# Antibody mutations against a peptidoglycan recognition protein

The target is a bacterial peptidoglycan recognition protein family domain-containing protein.

Target sequence: MRKINEIIVHCTATQDGKNIKVEDINRWHKERGWNMIGYHYVVYLDGSVHVGRSEEQIGAHCLKHNTNSIGVVYVGGLDTEGRPKDTRTEAQKKGLRQILTELKRKYPKATIHSHKDFAPKACPSFDATKEYKDIK

Starting antibody Fv, numbered sequentially along each chain: VH: QVQLVQSGAEVKKPGASVKVSCKGSGYTLPQDETHWVRQAPGQRLEWIGEILTGASYAKYNQKFKGRVTLTVDISASTAYMELSSLRSEDTAVYYCAREGPSPDIYMGIWGQGTLVTVSS VL: DVVMTQSPLSLPVTPGEPASISCRSSQSVTDKYGALYVNWYLQKPGQSPQLLIYGADDRYSGVPDRFSGSGSGTDFTLKISRVEAEDVGVYYCMQLTHTPATFGQGTKVEIK

The predicted pose of the binder on its target:
Amino acid sequence: MRKINEIIVHCTATQDGKNIKVEDINRWHKERGWNMIGYHYVVYLDGSVHVGRSEEQIGAHCLKHNTNSIGVVYVGGLDTEGRPKDTRTEAQKKGLRQILTELKRKYPKATIHSHKDFAPKACPSFDATKEYKDIK
Amino acid sequence: QVQLVQSGAEVKKPGASVKVSCKGSGYTLPQDETHWVRQAPGQRLEWIGEILTGASYAKYNQKFKGRVTLTVDISASTAYMELSSLRSEDTAVYYCAREGPSPDIYMGIWGQGTLVTVSS
Amino acid sequence: DVVMTQSPLSLPVTPGEPASISCRSSQSVTDKYGALYVNWYLQKPGQSPQLLIYGADDRYSGVPDRFSGSGSGTDFTLKISRVEAEDVGVYYCMQLTHTPATFGQGTKVEIK
């Protein structure tokens, strides 16, 4: 069982309203030369939460932070002109909070972070570190 | 095996524009960033800006804001840098560099460079 | 802009001997979560830069283990444990923690 110190929130960096599925991300990551989807959980536009990589496996989502983290991605993160924007649907906000709450219960010492805490990117296009500070 | 191939050398007069292309041979993820860097003769490398793949949004070094436009044609796996109002001090080799192959390895993959000469 | 200052600017070396290059930033390039966006590049004569070290201390794929990086805050070092003839060129440090990304002046390594 892996020791989990961090839960890291991402966006797919896709335009508002584009319906992206686990299968799409898995195909993209494999075509890039990776073994499979690098995220552990994907939150769809309808708010449903889908498994990517097993929690027992080390992810591929955040340089230097993969070994001891869980990667959670929501579909979206760009406006229709391709600019960083919090595109989370109301359903996604609920789904994200639900999976993060479940993970925090399972890994009570883990901290929840934005990808941009550890990378010079806009991902996840909102401040997840601040927004989910209340989850215990 | 990802390679970046840039367009050929160009000679321009002051006041003209140049558009340099950078074609990638591998699949480019929506979250990948392409950076542009130049090197004037005998000078250090100088960052011009960056653009997300598939986005119309770029970040620029303030030094070049207003003269540089970065774009991407996702279907062609090609990034472009256009520099306008050229001056003799813009004579340099222009490089594209892309994030990869792993996430968050910035400017890991480099093109061969494009010499742009601005002569009076 | 963050100024990256390399030392020395010229480094004549004897093959088989160690070499060390220093890079100092004008402000911290470690973010509040400890992330470092410092890279080292080698530009061989007539070539584009090639990545050697990313994140201050991680070797890029295919880079020989005689190359190592270290440092934090404002002070960074690239070491070559035993210089080989193919290591000739100009070495650059770069920071990406702060926009714009900035490079050092370069250190020309050559065989004496």

All structures and mutation effects are inferred from computed predictions rather than measured.

## The first loop of each chain

Problem: Does light p.Tyr33Arg compromise recognition of the target?

Solution: No, predicted recognition is essentially unaffected, and the start remains the running best. Tyrosine lies against target His113, Asp117 and Phe118. Arginine keeps only Asp117, but forms a salt bridge to it that may offset the lost packing.

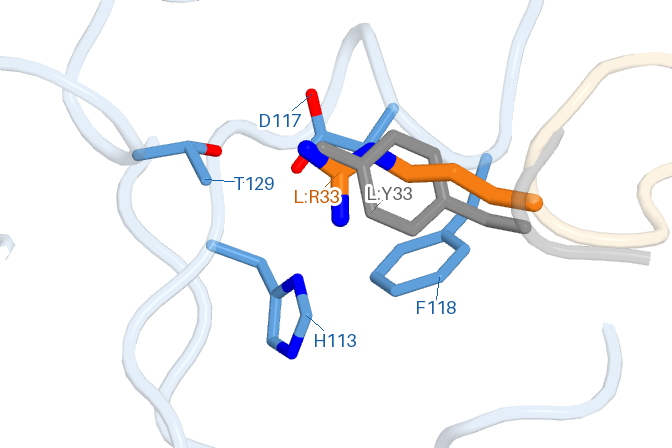
Light p.Tyr33Arg (old side chain gray, new orange) beside target His113, Asp117 and Phe118 (blue). In every panel, a dashed line is a polar contact in that particular model; the description keeps to bonds found in a majority of the models.

Problem: Would heavy p.Leu29Asp likely compromise the binder's hold?

Solution: Unlikely; the predicted hold tightens greatly, making this the running best. Leucine rests against target Trp28, His29 and Arg32. Aspartate apparently suits this polar patch better, hydrogen-bonding to His29 and pairing with the positive Arg32. Nearby, heavy Gln31 gains contacts with target Cys11, Ala13 and Lys121.

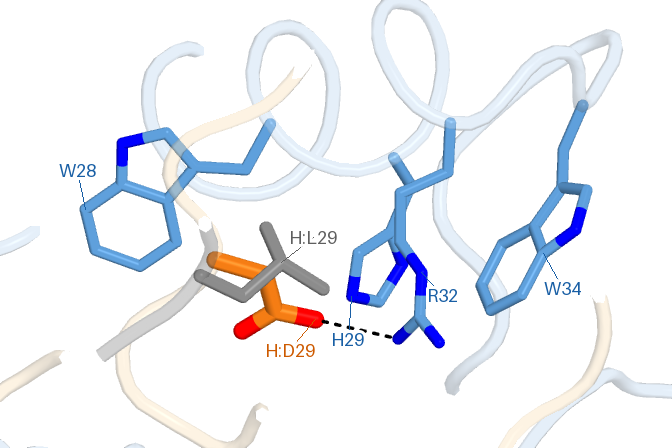
Heavy p.Leu29Asp beside target Trp28, His29 and Arg32.

## Heavy CDR3 and the surrounding loops

Problem: Where does heavy p.Thr28Ser/p.Ser56Thr/p.Pro103Tyr stand relative to the running best?

Solution: Ahead in predicted binding, so all three mutations are kept. Like proline, tyrosine touches target Trp34 and His61, but it also reaches Arg32 and hydrogen-bonds to His29 in place of heavy Asp29. Serine adds a hydrogen bond to target Glu31, while threonine preserves one to the target's Glu81 backbone. No single mutation can take the credit.

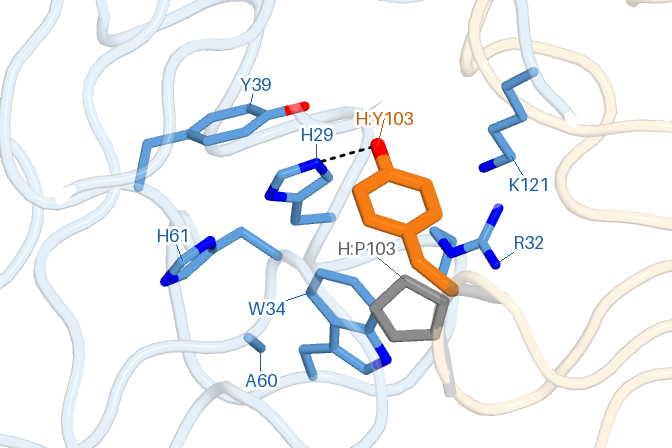
Heavy p.Pro103Tyr among target His29, Arg32, Trp34 and His61.

Problem: Does heavy p.Lys59Phe/p.Asp104Trp compromise recognition?

Solution: Yes, predicted recognition suffers severely, and the design is dropped. Heavy position 59 makes no lasting contact either way. Aspartate hydrogen-bonds to target His115 and the Leu63 backbone, and forms a salt bridge with Lys121. Tryptophan trades that network for packing against target Arg32 and Trp34, probably a poor exchange.

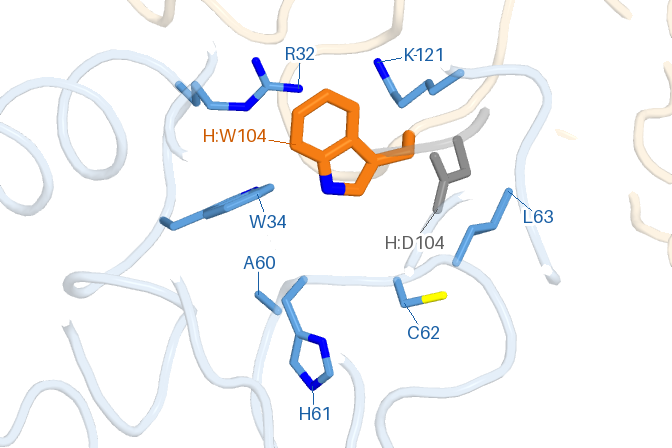
Heavy p.Asp104Trp among target Arg32, Trp34, Leu63 and Lys121.

Problem: Would heavy p.Asp104Lys/light p.Asp58Ile likely compromise the hold?

Solution: Yes, a large loss is predicted, so neither is kept. The new lysine loses the aspartate's network and puts positive charge beside target Lys121. Isoleucine still touches target Lys64 but cannot keep the salt bridge. Both changes may contribute.

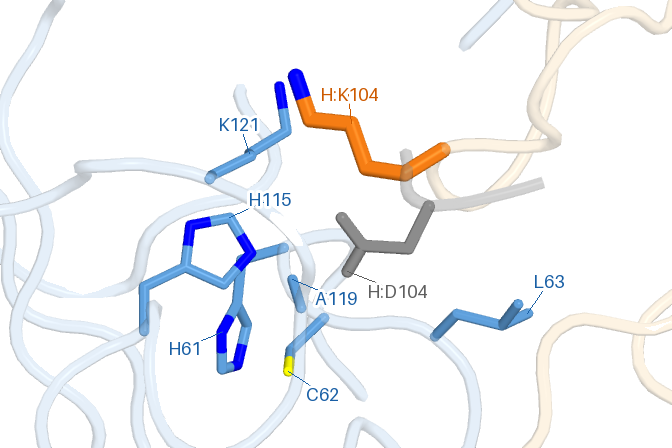
Heavy p.Asp104Lys near target Leu63, His115 and Lys121.

Problem: Where does heavy p.Gln31Pro stand against the running best?

Solution: Far behind in predicted binding, so glutamine stays. Proline retains contact with target Ala13 but loses Cys123 and the hydrogen bond to the Cys11 backbone. Contacts in other loops also shift, suggesting that its rigid ring alters how the binder sits.

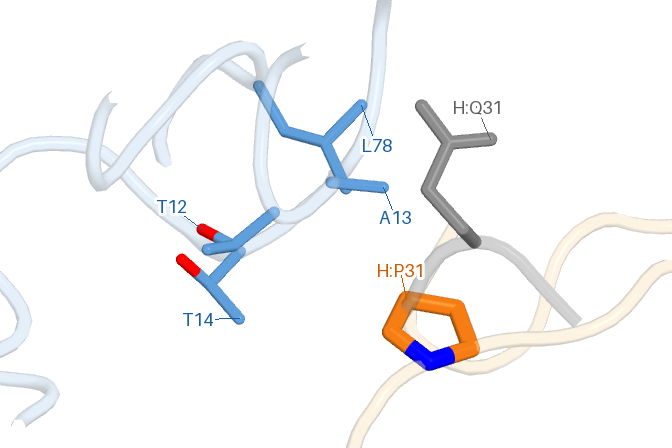
Heavy p.Gln31Pro near target Thr12, Ala13 and Thr14, with the old binder laid onto the new pose.

Problem: Does heavy p.Ser28Thr/p.Thr56Ser/p.Tyr103Gly compromise recognition?

Solution: Yes, modelled recognition declines, and the running best stands. The two reversions keep their hydrogen bonds to target Glu31 and Glu81. Glycine, lacking a side chain, gives up tyrosine's grip on target His29, Arg32, Trp34 and His61, which seems the likeliest cause.

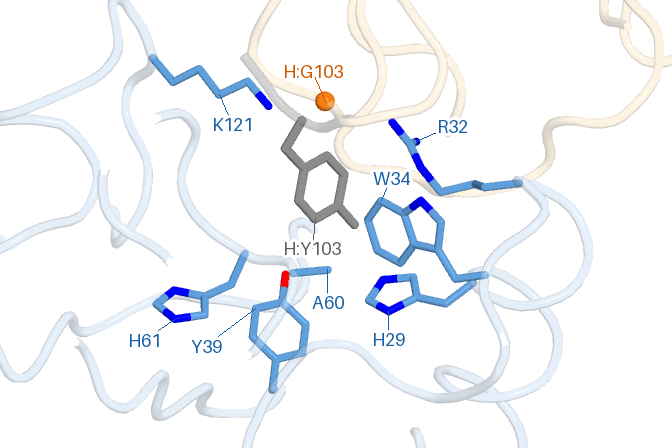
Heavy p.Tyr103Gly among target His29, Arg32, Trp34 and His61.

## Heavy CDR2 and the wider interface

Problem: Would heavy p.Gly54Met/p.Thr56His/p.Tyr57Asp likely compromise the hold?

Solution: Yes, the hold is expected to loosen, and the design is set aside. Methionine, like glycine, only grazes the target. Histidine touches target Glu81 without threonine's hydrogen bond, and aspartate loses tyrosine's packing against target Arg83. Either loss could matter.

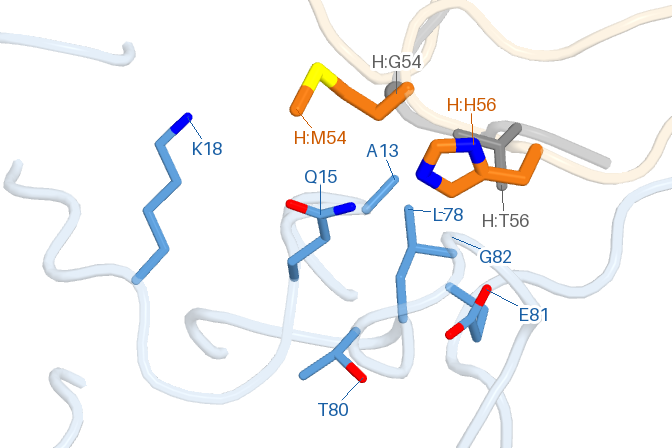
Heavy p.Gly54Met/p.Thr56His near target Gln15, Leu78 and Glu81.

Problem: How does heavy p.Gly26Glu/p.Asp104Ile compare with the running best?

Solution: It falls far behind in predicted binding and is discarded. Heavy position 26 merely brushes target Glu31 in both designs. Isoleucine lies against target Trp34 and His61 but cannot supply aspartate's polar bonds, again pointing to that network's importance.

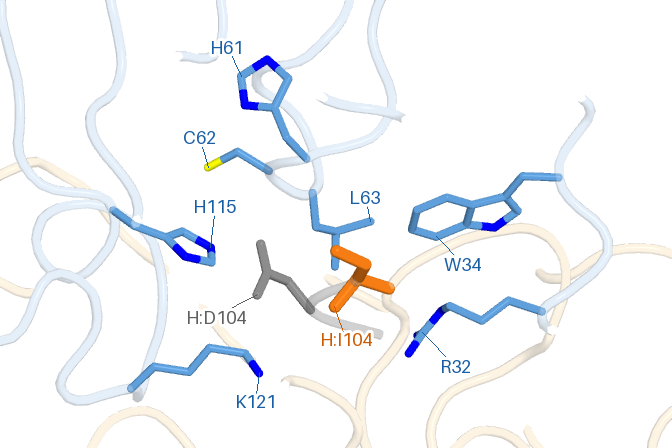
Heavy p.Asp104Ile among target Trp34, His61, His115 and Lys121.

Problem: Does heavy p.Asp29Gly/p.Gly54Leu compromise recognition?

Solution: Yes, computed recognition drops sharply, so neither carries forward. Leucine adds packing against target Leu78, while glycine forfeits the salt bridge to target Arg32 and most contact with Trp28. Given aspartate's earlier benefit, its removal probably dominates.

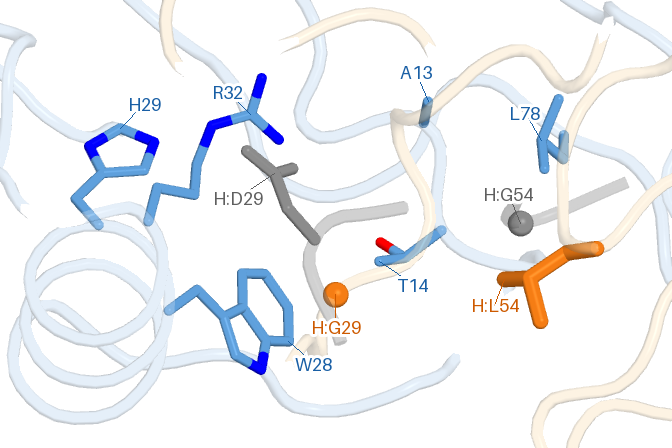
Heavy p.Asp29Gly/p.Gly54Leu near target Trp28, Arg32 and Leu78.

Problem: Would heavy p.Ala55Ser/light p.Leu96Arg likely compromise the hold?

Solution: Unlikely; the predicted hold stays about the same, and the running best is unchanged. Serine's hydroxyl adds a hydrogen bond to the target's Gly82 backbone without evident benefit. Arginine rests against target Pro120, as leucine does.

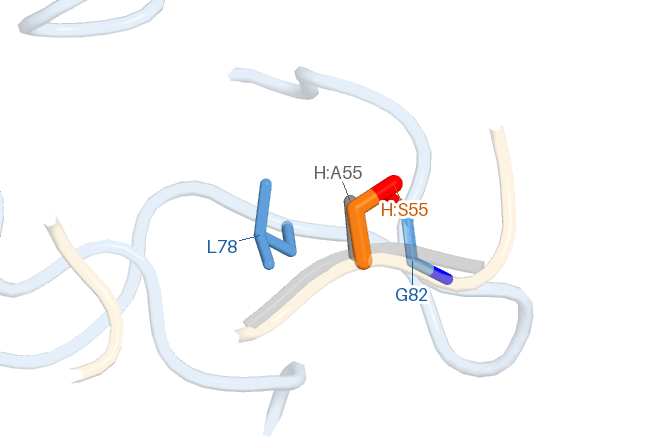
Heavy p.Ala55Ser beside target Leu78 and Gly82.

Problem: Where does heavy p.Gly54Ala/heavy p.Ser102Gly/light p.Asp57Tyr stand?

Solution: Behind the running best in predicted binding, so it is dropped. Both heavy positions have only marginal contact before and after. Tyrosine loses aspartate's salt bridge to target Lys64 and finds no replacement, a plausible explanation.

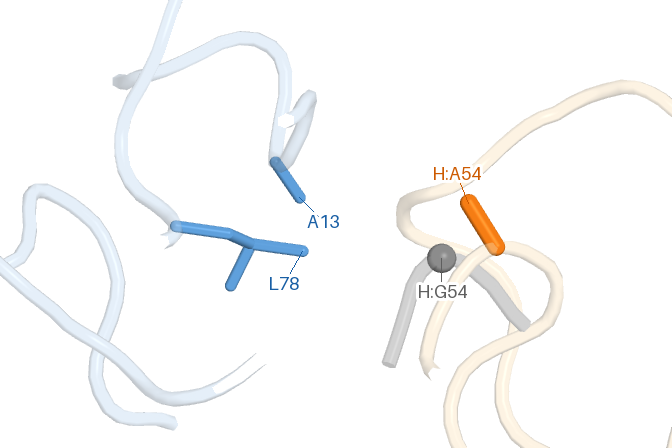
Heavy p.Gly54Ala beside target Ala13 and Leu78.

## Contacts along the target's backbone

Problem: Does heavy p.Arg98Lys/light p.Asp31Asn compromise recognition?

Solution: No, predicted recognition improves, and this becomes the running best. Heavy Arg98 sits near the equally positive target Arg32, whereas lysine stays clear. Light Asp31 skims the acidic target Asp117, whereas neutral asparagine hydrogen-bonds to its backbone. Both may ease repulsion, but their contributions cannot be separated.

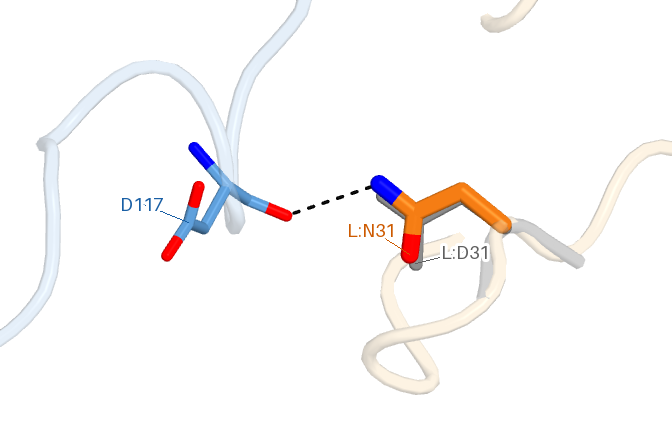
Light p.Asp31Asn beside target Asp117.

Problem: Would heavy p.Gly54Trp likely compromise the hold?

Solution: Unlikely; the modelled hold hardly changes, and glycine stays. Where glycine makes little contact, tryptophan packs against target Thr14, Ile20 and Trp28, and its backbone hydrogen-bonds to Gln15. These contacts do not explain the absence of a gain.

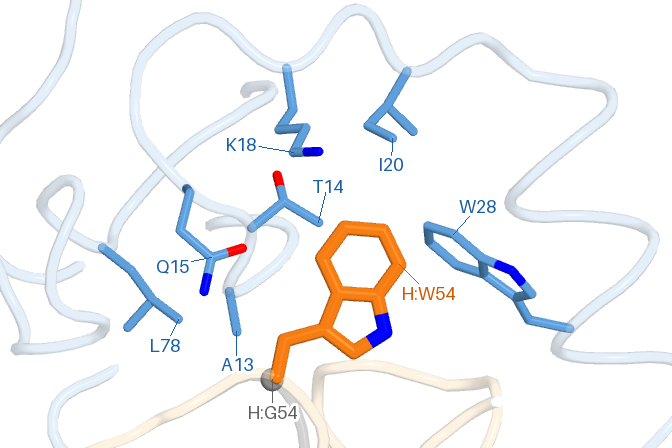
Heavy p.Gly54Trp among target Thr14, Gln15, Ile20 and Trp28.

Problem: Where does heavy p.Gln31Lys stand relative to the running best?

Solution: About level in predicted binding, so it is not adopted. Lysine keeps glutamine's contacts with target Cys11, Ala13 and Cys123, adding hydrogen bonds to His10 and Tyr39. A long, flexible hydrogen-bond donor seems sufficient here.

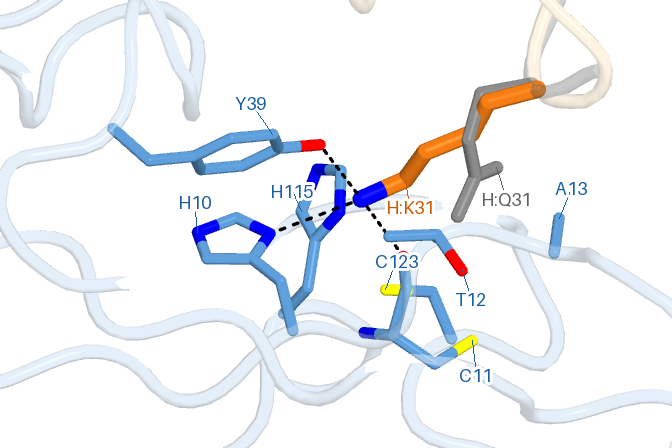
Heavy p.Gln31Lys among target His10, Cys11, Tyr39 and Cys123.

## The whole interface

The overall best design carries heavy p.Thr28Ser/p.Leu29Asp/p.Ser56Thr/p.Arg98Lys/p.Pro103Tyr and light p.Asp31Asn. It is predicted to bind far better than the start, through a confidently modelled interface.

Final sequence: VH: QVQLVQSGAEVKKPGASVKVSCKGSGYSDPQDETHWVRQAPGQRLEWIGEILTGATYAKYNQKFKGRVTLTVDISASTAYMELSSLRSEDTAVYYCAKEGPSYDIYMGIWGQGTLVTVSS VL: DVVMTQSPLSLPVTPGEPASISCRSSQSVTNKYGALYVNWYLQKPGQSPQLLIYGADDRYSGVPDRFSGSGSGTDFTLKISRVEAEDVGVYYCMQLTHTPATFGQGTKVEIK

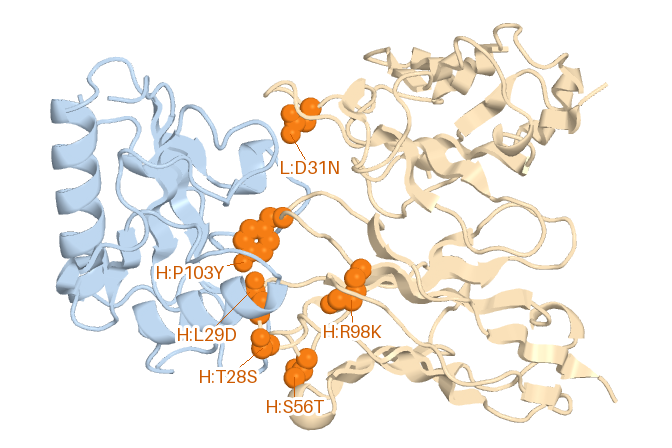
The final complex, with the target pale blue, the binder pale orange and side chains that differ from the start as orange spheres.

The predictions favor acidic side chains facing the target's positive charges: heavy Asp29 at Arg32, heavy Asp104 at Lys121, and light Asp57 and Asp58 at Lys64. Only heavy Asp29 is tested alone, though every design replacing heavy Asp104 fares far worse. They also favor a long polar residue at heavy 31 and probably tyrosine at heavy 103.

The changes to avoid are proline at heavy 31, loss of those salt bridges and, probably, positive charge near target Arg32 or Lys121. Light position 33 accepts tyrosine or arginine, while extra contacts from heavy 54 and 55 bring no evident predicted gain.